The target is a DUF3800 domain-containing protein from Demequina.

Target sequence: MTMHLYSDESKVDGYRFAGALVAGEDVRRVRREALTWRVGSSHRFHTSHERPEARERALASLLRMAGTVEIAVVEHPKTHPEFLAREACVAAMATWAGGRGVTRWLLERDGPSERRDRQTIARLIRTGAVPRLHYGHAPGVAEPLLWVADLAAWMWTRGGEHREALAPLIVHHEVAADWELDAAA

Starting minibinder: MDDYLRWLALDPDDFLDAMETFAEITGMMKEFDEKKDEVKEYLENGEYDKAEEIKKKFLDKVLN

Here is the predicted structure of the unmutated complex.
Amino acid sequence: MTMHLYSDESKVDGYRFAGALVAGEDVRRVRREALTWRVGSSHRFHTSHERPEARERALASLLRMAGTVEIAVVEHPKTHPEFLAREACVAAMATWAGGRGVTRWLLERDGPSERRDRQTIARLIRTGAVPRLHYGHAPGVAEPLLWVADLAAWMWTRGGEHREALAPLIVHHEVAADWELDAAA
Amino acid sequence: MDDYLRWLALDPDDFLDAMETFAEITGMMKEFDEKKDEVKEYLENGEYDKAEEIKKKFLDKVLN
């Protein structure tokens, strides 16, 4: 069975990268559940832009998918240049995903980061640190599975009761080390 | 966008599910039903650009 990973970041007060892990056989069901999170005529759910009621409904929906959706969070505590924090988090997520048998990984497209993400992931695959997998980027509106990662990143970053509510789905949490390109050579 | 469509096309069942999802969002289920077999054939034959062009029509309506 193939495993799919869908990821998004949160940059508020540091850097956090969330991944939603879903078995390929469950992707359709999860996608359609996330589709119900939209409000009115909106074409997407975007956690930071939603009213509290919509967030609460989406979280309840996500919690009903515990065991089907698993969440990993990688964070970088330092206030380094953003691209280094992201690189460290992407590398840590890729490594964890490889250990979980991920064969397909979709990242939310952040235009400035896309090329660097590809370089990071490709290097890890080339050196054998991560098994071969198919990765790509998409705008959030294109894929409801990315909304799951968006919600998870937001809940984790907000902390307190929101992070506690997400806990039943959390299967991995890691603080990424500074991943220096020179040291990795 | 074409990075996502190419990534998606590697799994024809997932491609069709995503296309159906956009048809539901945009009220284009009749169009999806009319095109789904053609799209499936393109994907099975490795004609990914043709499948992507059809799916792009549904995606563009979401973006508009």
């Amino acid at each position: 069975m193939t495993m799919h990973l869908y990821s998004d970041e949160s940059k508020v007060d540091g850097y956090r990268f969330a991944g939603a892990l879903v078995a390929g056989e469950d992707v359709r069901r999860v996608r359609r559940e996330a589709l119900t999170w939209r409000v009115g005529s909106s074409h997407r759910f975007h956690t930071s832009h939603e009213r509290p009621e919509a967030r609460e409904r989406a979280l309840a929906s996500l919690l009903r998918m515990a065991g089907t959706v698993e969440i990993a969070v990688v964070e970088h505590p330092k206030t380094h240049p953003e691209f280094l924090a992201r690189e460290a988090c992407v590398a840590a997520m890729a490594t964890w995903a490889g250990g979980r048998g991920v064969t397909r990984w979709l990242l939310e497209r952040d235009g400035p980061s896309e090329r660097r993400d590809r370089q990071t992931i490709a290097r890890l695959i080339r050196t054998g640190a991560v098994p071969r997998l198919h990765y790509g980027h998409a705008p959030g509106v294109a894929e409801p599975l990315l909304w799951v990662a968006d919600l998870a990143a937001w809940m984790w970053t907000r902390g307190g009761e929101h992070r506690e509510a997400l806990a039943p789905l959390i299967v991995h949490h890691e603080v990424a080390a500074d991943w220096e390109l020179d040291a990795a050579a | 966008m074409d990075d996502y469509l190419r990534w998606l096309a590697l799994d024809p069942d997932d491609f069709l599910d995503a296309m159906e999802t956009f048809a539901e969002i945009t009220g284009m289920m009749k169009e999806f039903d009319e095109k789904k077999d053609e799209v499936k054939e393109y994907l099975e034959n490795g004609e990914y650009d043709k499948a992507e062009e059809i799916k792009k029509k549904f995606l563009d309506k979401v973006l508009n």

All structures and outcomes here are computed predictions rather than measurements, and real binding may differ.

The first mutant carries L10A and E24D, and the modelled interface is about as good as that of the starting design, which remains the incumbent. In binder helix 1, L10 rests against target H134, which alanine only grazes. In helix 2, the shorter aspartate keeps the salt bridge that E24 makes to target R32. Binder D11 also gains a salt bridge to target R104, perhaps offsetting the lost packing.

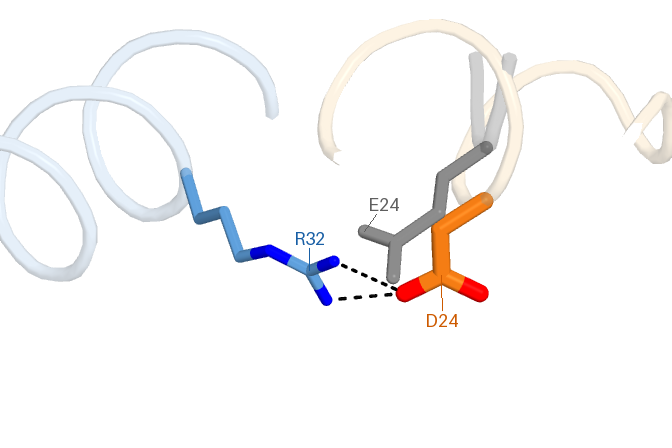
E24D beside target R32, with the earlier binder overlaid on the new pose, the old side chain in gray, the new one in orange and the target residue in blue. These views use one predicted model apiece and draw its polar contacts as dashes; the text goes by what most predictions agree on, which may be fewer bonds.

D14W brings a predicted loss. Binder D14, in helix 2, forms salt bridges with target R31 and R104. Tryptophan instead lies against target T2, H4, G24 and R104 and hydrogen bonds to the G24 backbone, while binder W7 loses its backbone hydrogen bond to R104. Pairing charges appears to be worth more here than covering extra surface.

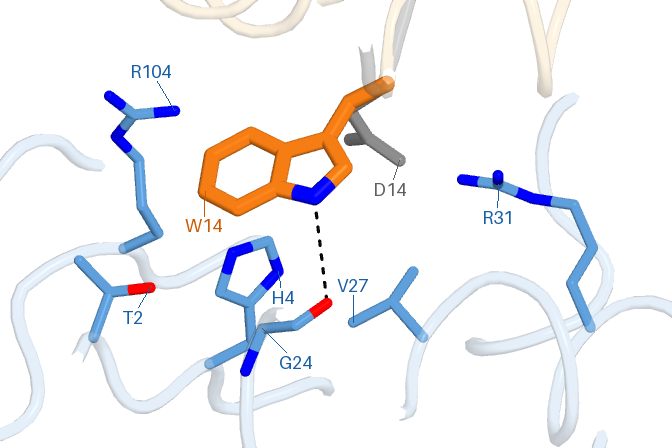
D14W with target T2, H4, G24, V27, R31 and R104.

With K55Y and L59M, both in binder helix 4, the modelled interface improves, and this mutant becomes the incumbent. K55 has no stable contact with the target, whereas L59 packs against target A142. Both replacements merely brush that alanine, and some contacts disappear elsewhere, including that of binder F22 with A142. The contacts do not explain the gain, and neither mutation can be credited alone.

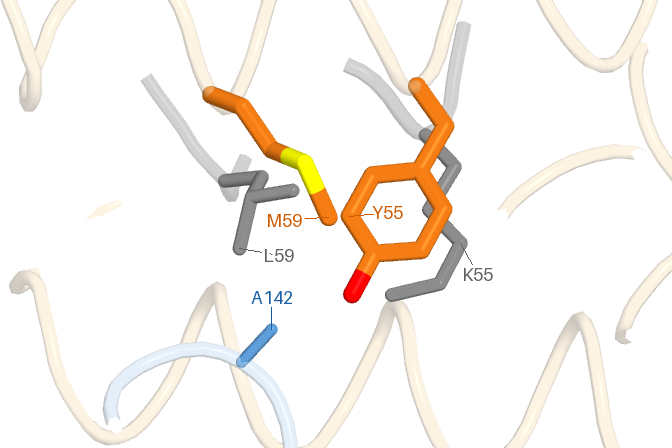
K55Y and L59M near target A142.

Next comes M1S, a predicted gain that is also carried forward. In the incumbent, the binder's N-terminal methionine only skims target R109, and serine finds no lasting partner. Nearby, however, binder D3 gains a salt bridge to target R118, and binder F22 returns to target A142. A small polar residue may suit this loosely engaged end and let its neighbours settle.

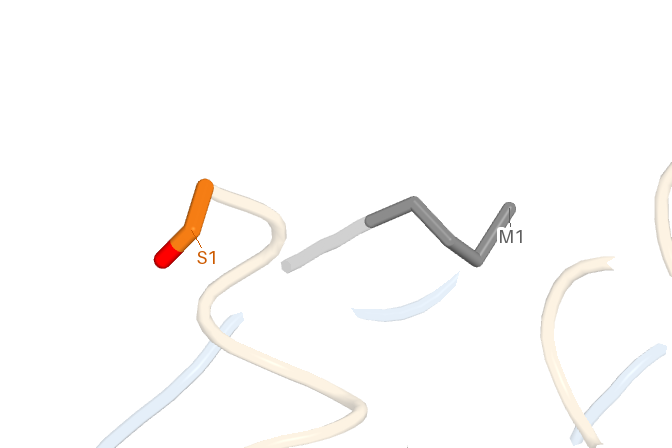
M1S, with the earlier binder overlaid on the new pose and no target residue near enough to draw.

When W7K and L10S are made in helix 1, the modelled interface deteriorates sharply. Binder W7 nestles against target R104, W105, L106, H134 and Y135 and hydrogen bonds to the backbone of these strands, while binder L10 leans on H134. The mutant cannot be placed reliably, so its contacts are unknown. Replacing a broad aromatic ring with a positive charge beside R104 is a plausible cause, although the serine may contribute.

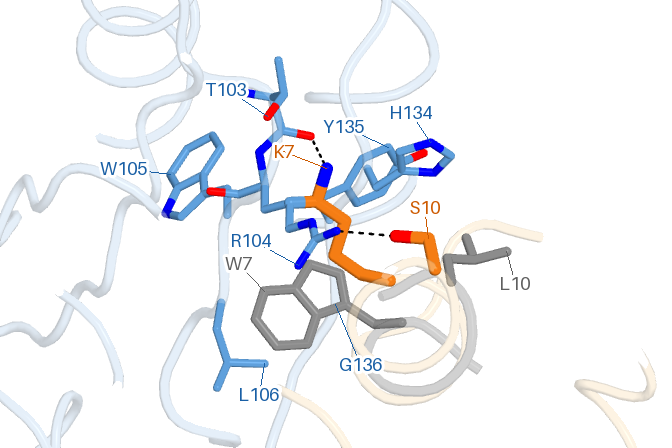
W7K and L10S with target T103, R104, W105, L106, H134, Y135 and G136.

Pairing M29L with E52M makes little predicted difference, and the incumbent stays. Binder position 29 lies in helix 3 and position 52 in helix 4, and neither holds on to the target before or after mutation. Binder W7 picks up packing against target G136, without evident benefit.

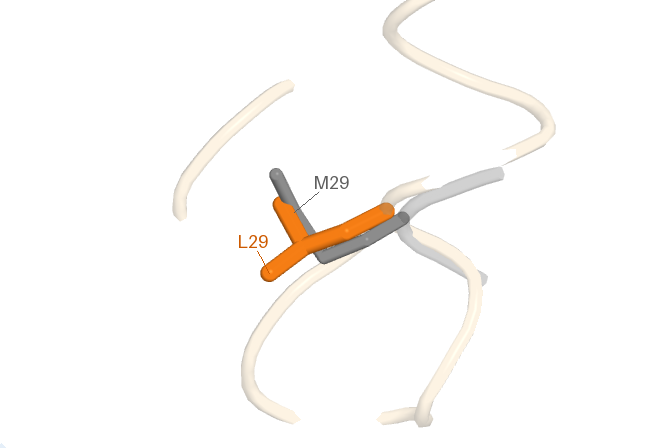
M29L, with no target residue close enough to show.

D49E together with E52M leaves the modelled interface essentially level. These helix 4 positions lack steady target contacts with either the old or the new side chains. Elsewhere, binder I25 gains packing against target P144 and binder D3 loses its salt bridge to target R118, shifts that may cancel or simply matter little.

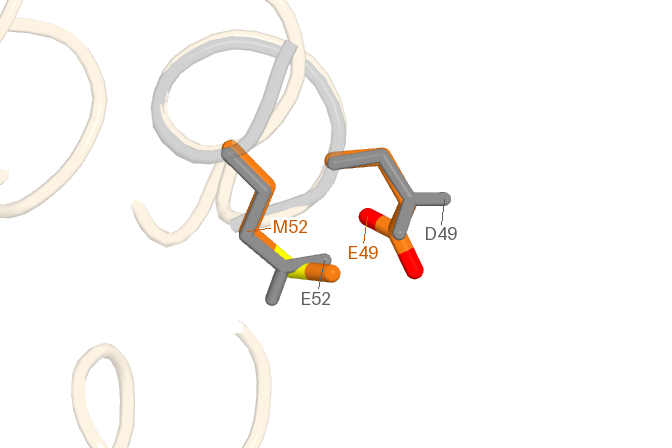
D49E and E52M, with no target residue within drawing range.

For A18G with D49E, there is neither a predicted gain nor a loss. Binder A18, in helix 2, makes only glancing contact with target R31, as does glycine, and position 49 remains unengaged. Glycine generally destabilizes helices, but losing this methyl group has no apparent cost at the interface.

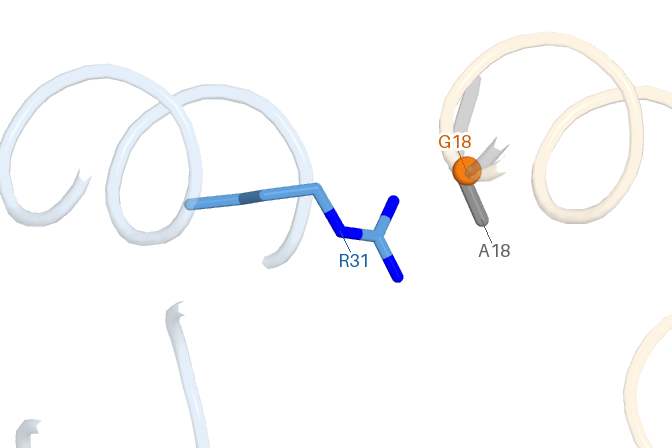
A18G next to target R31.

The combination of D3H, T21D and I25Q comes out about even with the incumbent and is not kept. In binder helix 1, D3 pairs with target R118 and hydrogen bonds to the H137 backbone, but sits near the like charge of target E114. Histidine gives up these interactions and bonds to the backbone of target Y135.

In helix 2, T21 packs against target R31, L35 and P144, whereas aspartate forms salt bridges with target R28, R31 and R32. Binder I25 lies against target L35, R38, H43 and W147; glutamine keeps the L35 packing and adds hydrogen bonds involving R38, H43 and V141. The new polar contacts may compensate for lost packing, though binder D14 and D17 both lose their salt bridges to R31, suggesting that the acids compete for it.

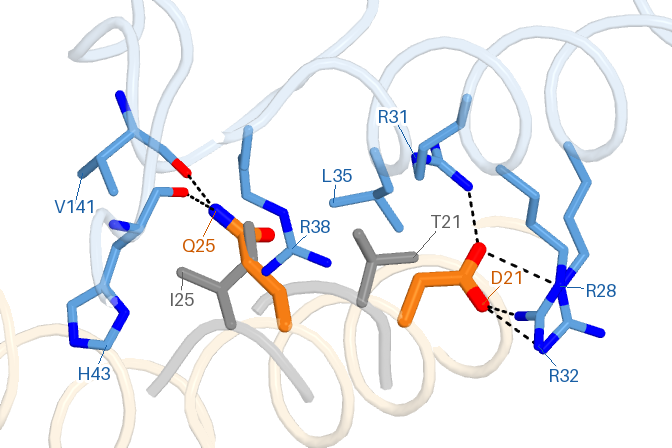
T21D and I25Q among target R28, R31, R32, L35, R38, H43 and V141.

The modelled interface deteriorates with V62R. Near the end of binder helix 4, valine lightly touches target H43, while arginine finds no stable partner, and binder F22 loses its packing against target A142. A long, charged side chain probably fits this edge less well than a compact nonpolar one.

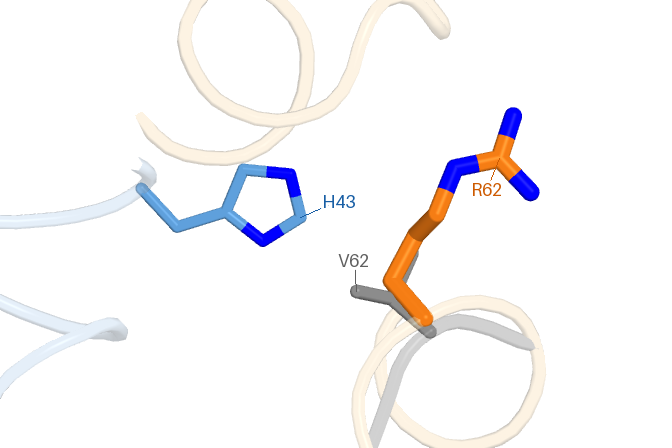
V62R beside target H43.

On its own, E52M is predicted to be neutral. Neither glutamate nor methionine at this helix 4 position engages the target, so the charge seems dispensable. Binder W7 gains contact with target G136, while binder F22 slips away from target A142.

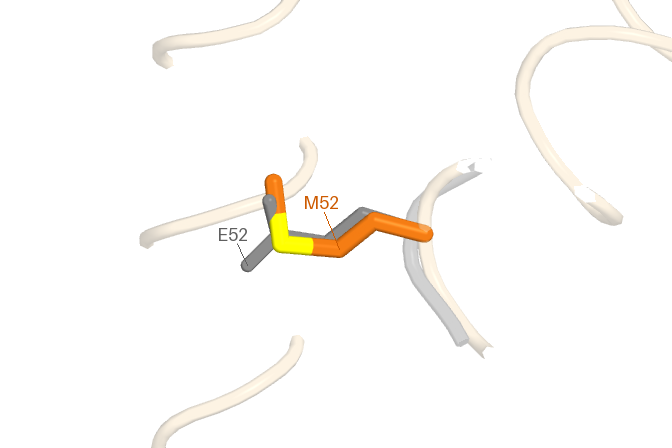
E52M, with no target residue near enough to appear.

D17N leaves the modelled interface about where it was. Binder D17, in helix 2, forms salt bridges with target R28 and R31. Asparagine, similar in size but uncharged, still rests against R28 and hydrogen bonds to R31. A polar contact may be enough here, given the other acids along this helix.

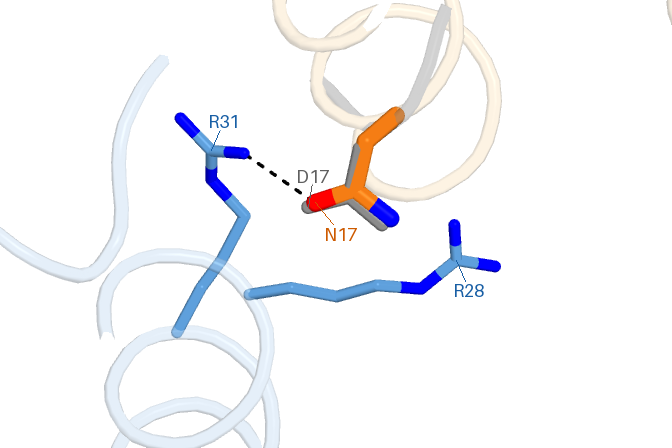
D17N with target R28 and R31.

Tested singly, D49E produces no appreciable predicted change. The mutation lengthens an acidic side chain in binder helix 4 by one methylene group, and neither form makes a steady target contact. This agrees with the earlier mutants that contain it.

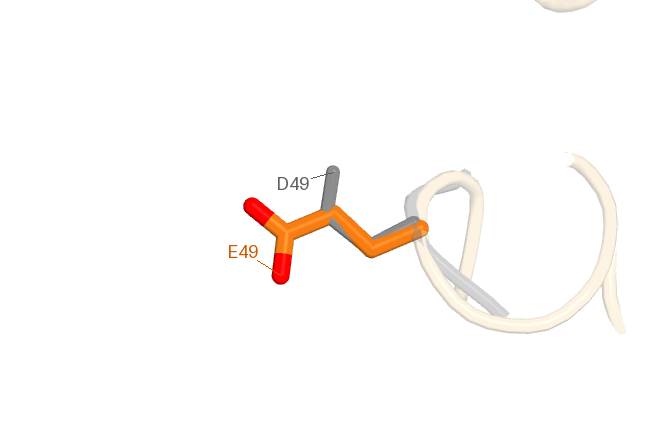
D49E, with no target residue in drawing range.

L8E and T26G together cause a large predicted loss. In the incumbent, L8 of helix 1 just reaches target R104, and T26 of helix 2 just reaches target H43. The mutant has no trustworthy placement on the target, and such light contacts hardly account for that. One possibility is damage to the binder's own fold, since a charge replaces a hydrophobic side chain and a flexible glycine enters a helix.

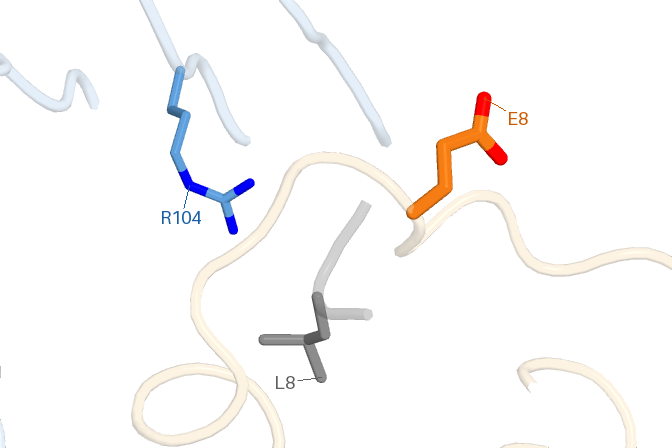
L8E near target R104, with the mutant overlaid on the earlier design's pose.

With Y4V, E20K and F22Y, the modelled interface deteriorates severely. Binder Y4, in helix 1, packs against target L106, A138 and A142 and hydrogen bonds to the A142 backbone. In helix 2, E20 pairs with target R28 and F22 touches A142. The mutant's position is too uncertain for its contacts to be read. Any of the mutations could be responsible: valine lacks tyrosine's reach and hydroxyl, lysine brings positive charge toward an arginine, and Y22 adds polarity at a nonpolar contact.

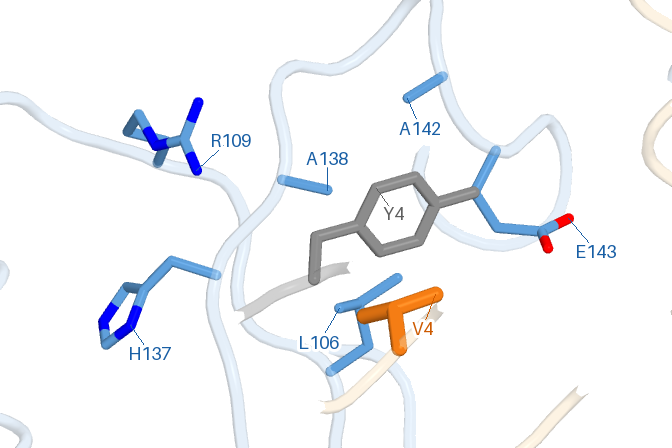
Y4V with target L106, R109, H137, A138, A142 and E143.

Combining D3M, D17E and F22Y gives a large predicted loss. Methionine at binder position 3 forfeits the salt bridge to target R118 and the hydrogen bond to the H137 backbone, only grazing target E114 and Y135. Binder E17 retains the salt bridges to target R28 and R31, and Y22 touches target V141 as well as A142. Binder W7, meanwhile, loses its packing and hydrogen bond with target W105.

A loosened helix 1 could explain the outcome, although the earlier mutant containing D3H suggests that aspartate itself is not essential. F22Y also appears in the preceding mutant, which makes it suspect without isolating its effect.

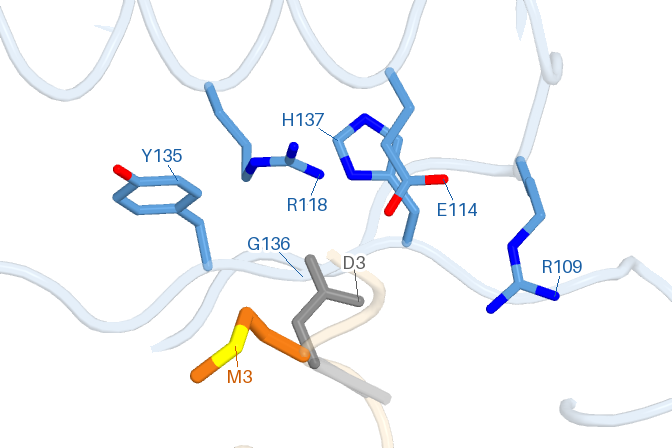
D3M with target R109, E114, R118, Y135, G136 and H137.

The mutant carrying T26V, M29L and E52M delivers a predicted gain and becomes the incumbent. Binder T26, in helix 2, brushes target H43, whereas none of the new side chains has a steady target contact. Further away, binder Y4 gains a backbone-to-backbone hydrogen bond with target H137, plus packing and a hydrogen bond with target E143. Because M29L with E52M is neutral on the same incumbent, T26V appears to make the difference, at least in their company. Swapping its hydroxyl for a methyl may improve packing within the binder and so act indirectly.

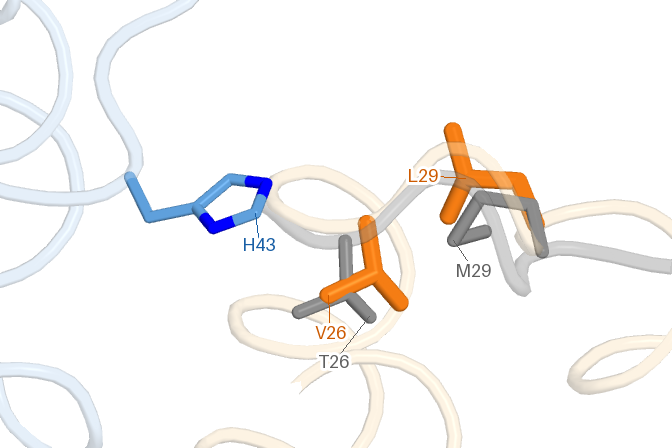
T26V and M29L with target H43.

This incumbent is the best design overall. It carries M1S, T26V, M29L, E52M, K55Y and L59M, and its confidently modelled interface represents a large predicted gain over the start.

Final sequence: SDDYLRWLALDPDDFLDAMETFAEIVGMLKEFDEKKDEVKEYLENGEYDKAMEIYKKFMDKVLN

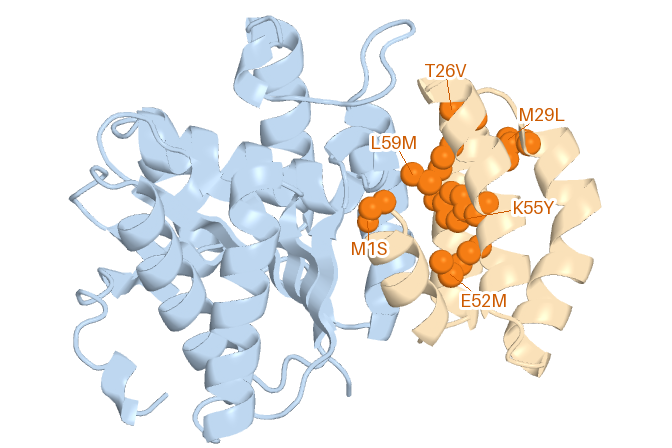
The whole final complex, with the target in pale blue, the binder in pale orange and the side chains that differ from the start as orange spheres.

Against this target, the predictions favor aromatic anchors in binder helix 1 that can also hydrogen bond. W7 lies across the target strands at R104 to L106 and H134 to G136, while Y4 reaches target L106, A138, A142 and E143. Along helix 2, they favor an acidic face, with binder D14, D17, E20 and E24 meeting target R28, R31, R32 and R104. D14 is best retained, whereas position 17 accepts asparagine and position 24 appears to accept aspartate. Binder T21 and I25 pack around target L35, though polar replacements are tolerated in one combination. Nonpolar F22 and compact V62 complete the binder's surface at target A142 and H43.

The predicted gains come from keeping these main contacts and changing positions that touch the target lightly or not at all, or that end up doing so: serine at 1, valine at 26 alongside L29 and M52, and the Y55 and M59 pair. The predictions disfavor tryptophan at 14 and arginine at 62. They also argue for caution with replacing Y4 or W7, and with L8E, F22Y and T26G, although each of these is seen only in combination with other mutations.